The target was 8-oxo-dGTP pyrophosphatase MutT, a NUDIX enzyme from Actinomycetes.

Target sequence: MDGPDRLRSNGMPEYLVERNPGYFEYQLPISVKLVIDMAGKIPLLMNERDEWELPGGKLEVGETPEVCVCREVFEELDLTVSVEDIIDTWVYEITPLRHAFIVTYGTTYTGRRQPCSSNEHKQLGLFDYADIPSLPMPDPYKQSIHTWQQTLKER

Starting minibinder sequence: DPDRDLLISIIGRPRRNAAGEPVFVLRVAFVAPGEDRVTALAAVFELPANPTDAEDQDVLHRGAVAVVLVRAGKTPKTDADIDKDDDPDAWAPN

All structures and binding effects described here were predicted by computation, not measured.

The first mutant, Asp5Gln, replaced a binder loop aspartate that formed a salt bridge with target Lys58 but lay near the like charge of Glu60. When it was introduced into the starting design, predicted binding declined. No reliable bound structure emerged, but the salt bridge may have been worth more than relief from the repulsion.

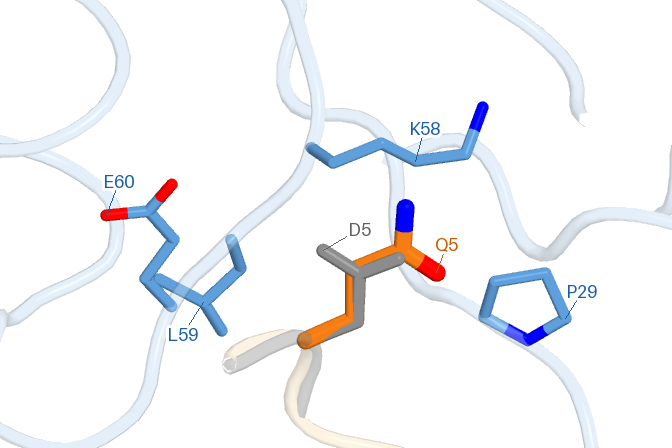
Asp5Gln beside target Lys58 and Glu60, with the old side chain gray, the new one orange and target residues blue. Here and below, any dashes link polar atoms that lie close in one sampled model; a bond that most other predictions lack is treated as absent in the text.

Ala64Phe enlarged a residue in the binder's first helix that rested against target Phe101. With this mutation included, the binder was expected to underperform the starting design. Its placement was uncertain, so the loss could not be traced to any contact.

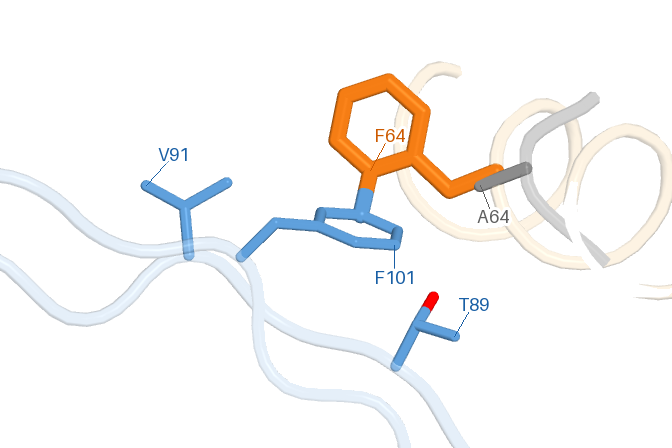
Ala64Phe with target Thr89, Val91 and Phe101.

Leu7Trp/Phe30Leu/Pro93Ser altered three packing residues: binder Leu7 lay against target Gln27, Leu28 and Pro29, Phe30 against target Ile30, and Pro93 against target Tyr23. The combination amounted to a predicted loss for binding. It gave no dependable pose, and no single mutation could be blamed.

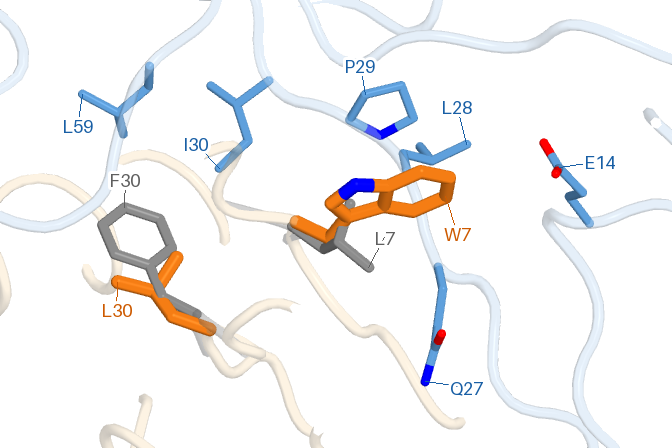
Leu7Trp and Phe30Leu near target Gln27, Leu28, Pro29 and Ile30.

Arg71Lys exchanged a helix arginine that hydrogen-bonded to the backbone of target Glu63. In the prediction, this mutant looked like a worse binder than the starting design. Its contacts were unresolved, though lysine, being shorter, may have reached that backbone less easily.

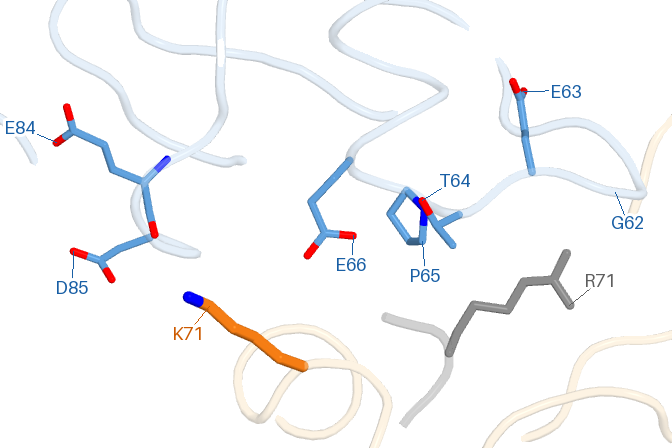
Arg71Lys, laid onto the earlier pose, near target Gly62, Glu63 and Thr64.

Arg4Lys changed a loop residue that formed a salt bridge with target Glu60 and a backbone hydrogen bond with Val61. The resulting protein was computed to be a looser binder than the starting design. No clear pose was found, but positive charge alone apparently did not substitute for arginine's broad guanidinium group.

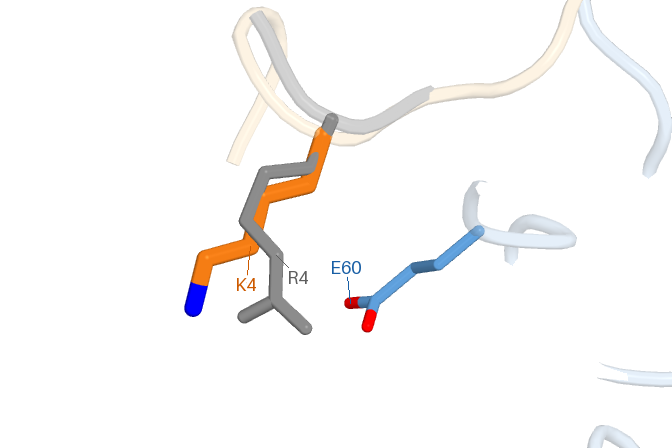
Arg4Lys beside target Glu60.

Leu7Asn/Ile8Phe/Pro93Trp changed binder Leu7 and Pro93 along with Ile8, a first-strand residue that paired its backbone with target Leu28 and packed against Leu28, Ile30 and Phe101. In this mutant, the modelled interaction was weakened relative to the start. Without a trustworthy structure, lost packing at position 7 and crowding at position 8 remained only possibilities.

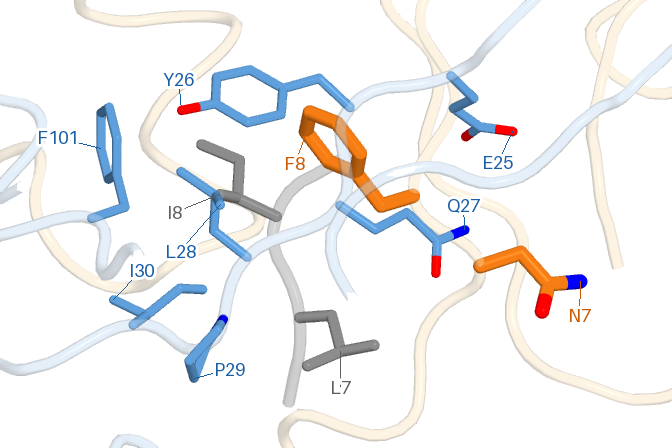
Leu7Asn and Ile8Phe, laid onto the earlier pose, near target Gln27, Leu28, Ile30 and Phe101.

Leu6Gln/Leu7Trp/Ile8Leu altered the same two strand residues and binder Leu6, which lay against target Leu59 and Val61. When these mutations entered the starting design, predicted binding fell. The binder could not be placed with confidence, although a polar glutamine would plausibly suit those hydrophobic partners poorly. The start remained the best design so far.

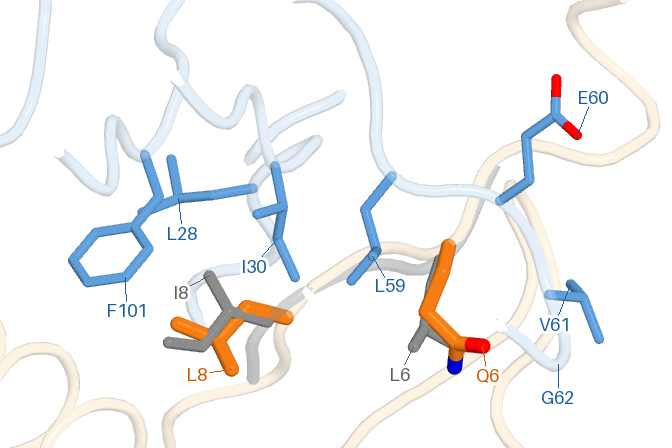
Leu6Gln and Ile8Leu with target Leu28, Ile30, Leu59 and Val61.

Pro14Arg/Val38Arg/Asp56Ile replaced residues in the first strand, a loop and the first helix, none in steady contact with the target. With all three included, the binder was predicted to outbind the starting design by a wide margin, and it became the best design so far. The pose shifted. Binder Arg14 paired its backbone with target Gly22 and hydrogen-bonded to the backbone of Asn10, while binder Gly12 paired with target Phe24. Ile56 packed against target Pro13, Tyr15 and Leu16, and Arg38 found no steady partner. Proline lacks a backbone NH, so its removal may have extended the strand pairing, while isoleucine probably suited a nonpolar patch better than aspartate. The contributions were not separated.

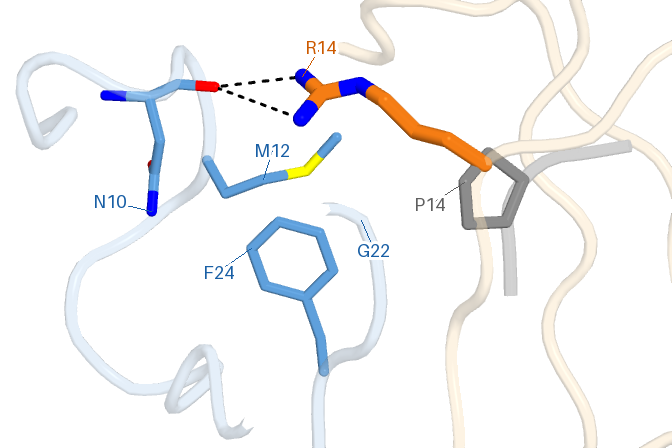
Pro14Arg near target Asn10, Gly22 and Phe24, with the old binder laid onto the new pose.

Ala64Phe was then made in this new background, where the alanine still touched target Phe101. It proved a predicted gain for binding and was carried forward in the best design so far. The ring reached target Pro65, Ile86, Phe101 and Val103, apparently filling a hydrophobic hollow that a methyl group could not. Since the same mutation had been unfavorable earlier, its benefit probably depended on the shifted pose or the broader interface.

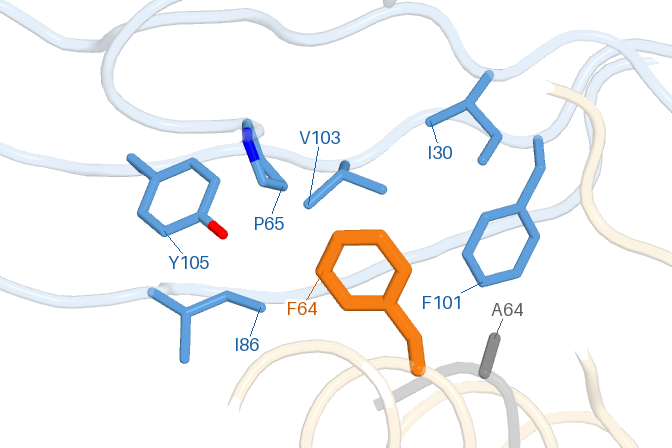
Ala64Phe among target Pro65, Ile86, Phe101 and Val103.

Gln57Leu removed a helix glutamine that hydrogen-bonded to target Tyr15 and packed against Val91. As modelled, the mutant looked like a far worse binder than the best design so far. Leucine kept neither contact and only grazed target Thr89. The amide's hydrogen bond, which leucine cannot make, may have held the helix in register.

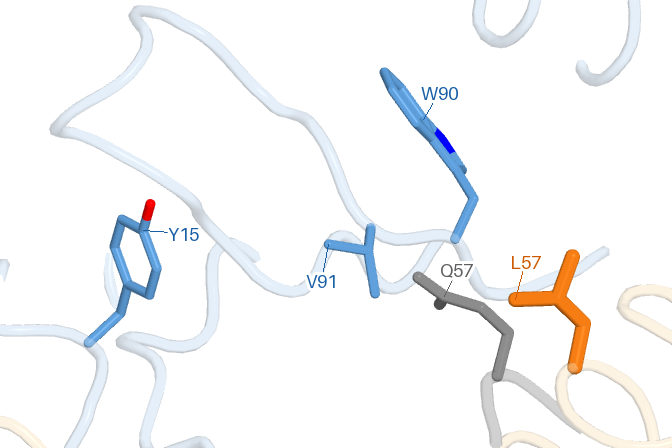
Gln57Leu with target Tyr15, Trp90 and Val91.

Ile8Leu/Arg14Tyr/Ala32Val changed binder Ile8 in its hydrophobic site, Arg14 beside target Asn10, Gly22 and Phe24, and a loop alanine that brushed target Val61. The result was computed to be about as tight a binder as the best design so far, and was not kept. Leu8 retained the backbone bond and the packing against target Ile30 and Phe101, Val32 met target Val61, and Tyr14 made no lasting contact. Arginine thus seemed dispensable at position 14, unless gains elsewhere masked its loss.

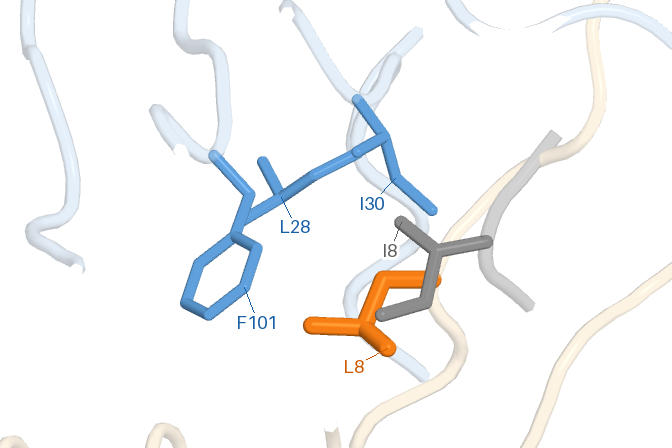
Ile8Leu with target Leu28, Ile30 and Phe101.

Arg14Thr/Arg37Asn/Leu60Tyr replaced the same arginine, a loop arginine salt-bridged to target Glu25, and a helix leucine lying against target Tyr15 and Phe101. In this mutant, the predicted interaction was preserved, leaving the best design so far unchanged. Thr14 had no steady partner, Asn37 hydrogen-bonded through its backbone to target Glu25, and Tyr60 packed against target Val91 and Phe101. New contacts may have offset those lost.

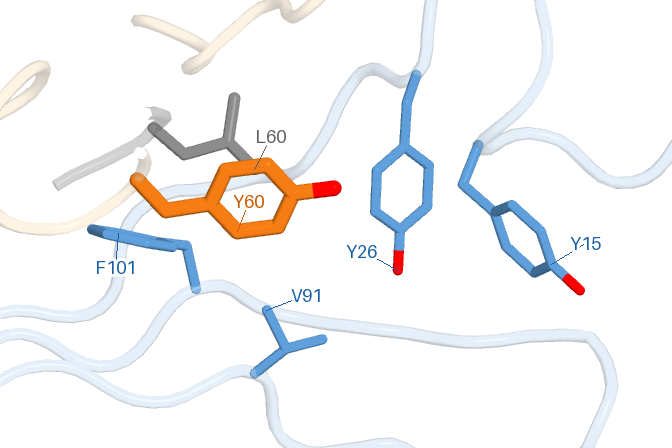
Leu60Tyr with target Tyr15, Tyr26, Val91 and Phe101.

Val31Phe/Pro33Ala/Arg37Lys altered the salt-bridging Arg37 together with a second-strand valine and a loop proline, which lightly touched target Gln27 and Val61, respectively. When the set was introduced into the best design so far, predicted binding declined. Phe31 packed against target Gln27, but Ala33 had no steady contact and Lys37 scarcely reached target Glu25 and Gln27. The lost salt bridge alone was an unlikely cause, given the preceding mutant; a looser loop or the bulky ring may have contributed.

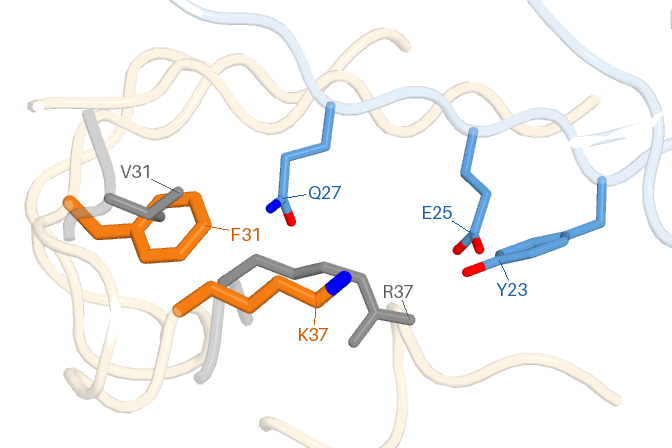
Arg37Lys and Val31Phe near target Tyr23, Glu25 and Gln27.

Arg37Pro changed only the loop residue that paired with target Glu25. With proline in place, the binder was expected to track the best design so far closely, and the mutation was not retained. Pro37 rested against target Arg19 instead, again suggesting that this salt bridge was replaceable.

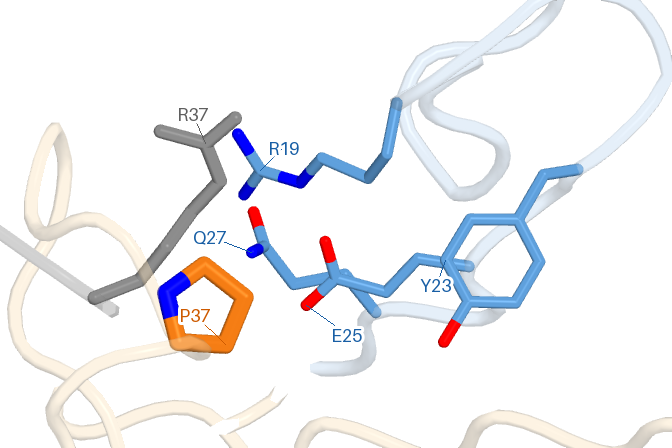
Arg37Pro near target Arg19 and Glu25.

Pro93Trp replaced a proline near the binder's C-terminus that leaned on target Tyr23. By prediction, it made little difference to binding and was set aside. The tryptophan merely skimmed target Gly22, so the original contact probably contributed little.

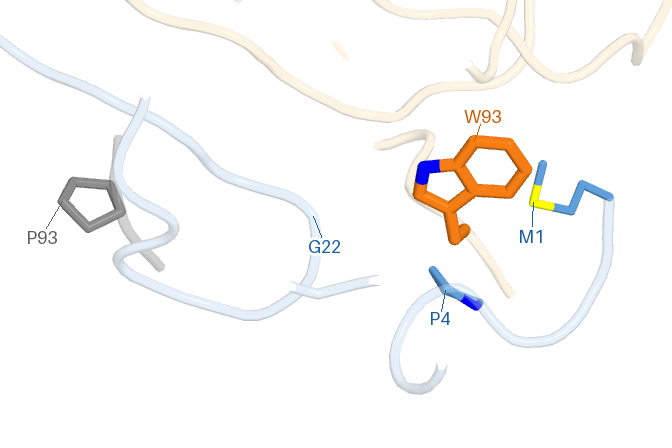
Pro93Trp near target Met1, Pro4 and Gly22, with the old binder laid onto the new pose.

Ile8Leu/Ser9Leu/His61Arg changed binder Ile8, its neighbor Ser9, which touched target Gln27, and a helix histidine that packed against target Ile86, Asp88 and Thr89 and hydrogen-bonded to the threonine. The modelled mutant looked like neither a better nor a worse binder than the best design so far. Both leucines kept their predecessors' contacts, while Arg61 retained only packing against target Thr89. The histidine's hydrogen bond appeared nonessential in this combination.

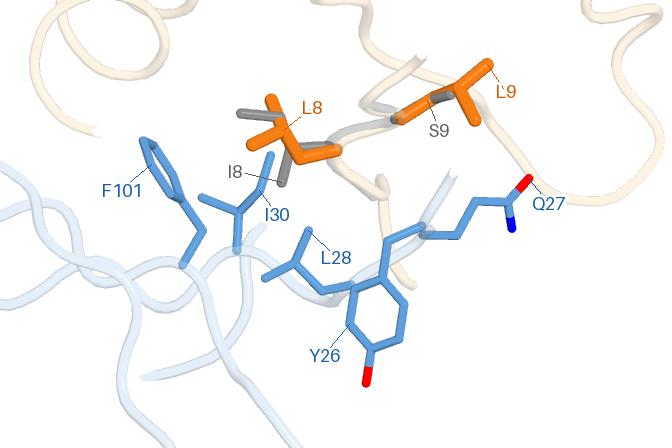
Ile8Leu and Ser9Leu with target Gln27, Leu28, Ile30 and Phe101.

The best design overall carried Pro14Arg/Val38Arg/Asp56Ile/Ala64Phe. It had a confidently modelled interface and was predicted to bind far better than the start.

Final sequence: DPDRDLLISIIGRRRRNAAGEPVFVLRVAFVAPGEDRRTALAAVFELPANPTDAEIQDVLHRGFVAVVLVRAGKTPKTDADIDKDDDPDAWAPN

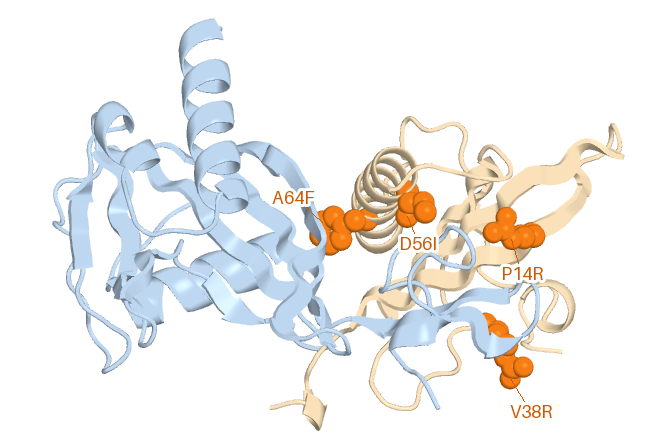
The final complex, with the target pale blue, the binder pale orange and side chains that differ from the start as orange spheres.

The predictions favored a binder that paired a long strand with the target's backbone at Leu28, Tyr26, Phe24 and Gly22. That strand carried aliphatic side chains at positions 7, 8 and 10, and position 14 accepted several replacements for proline. On the binder's helix, the favored arrangement was a hydrophobic residue at 56 against target Pro13, Tyr15 and Leu16, a hydrogen-bonding glutamine at 57 for target Tyr15, and, once the broader interface had formed, phenylalanine at 64 in the hollow around target Phe101. Binder positions 37, 60, 61 and 93 tolerated some variation.

The clearest change to avoid was leucine at binder position 57, and Val31Phe/Pro33Ala/Arg37Lys was also unfavorable. In the starting background, the predictions favored keeping binder Arg4 and Asp5 opposite target Glu60 and Lys58, retaining Arg71, and avoiding combined mutations that put bulky aromatic or polar side chains at positions 6 to 8.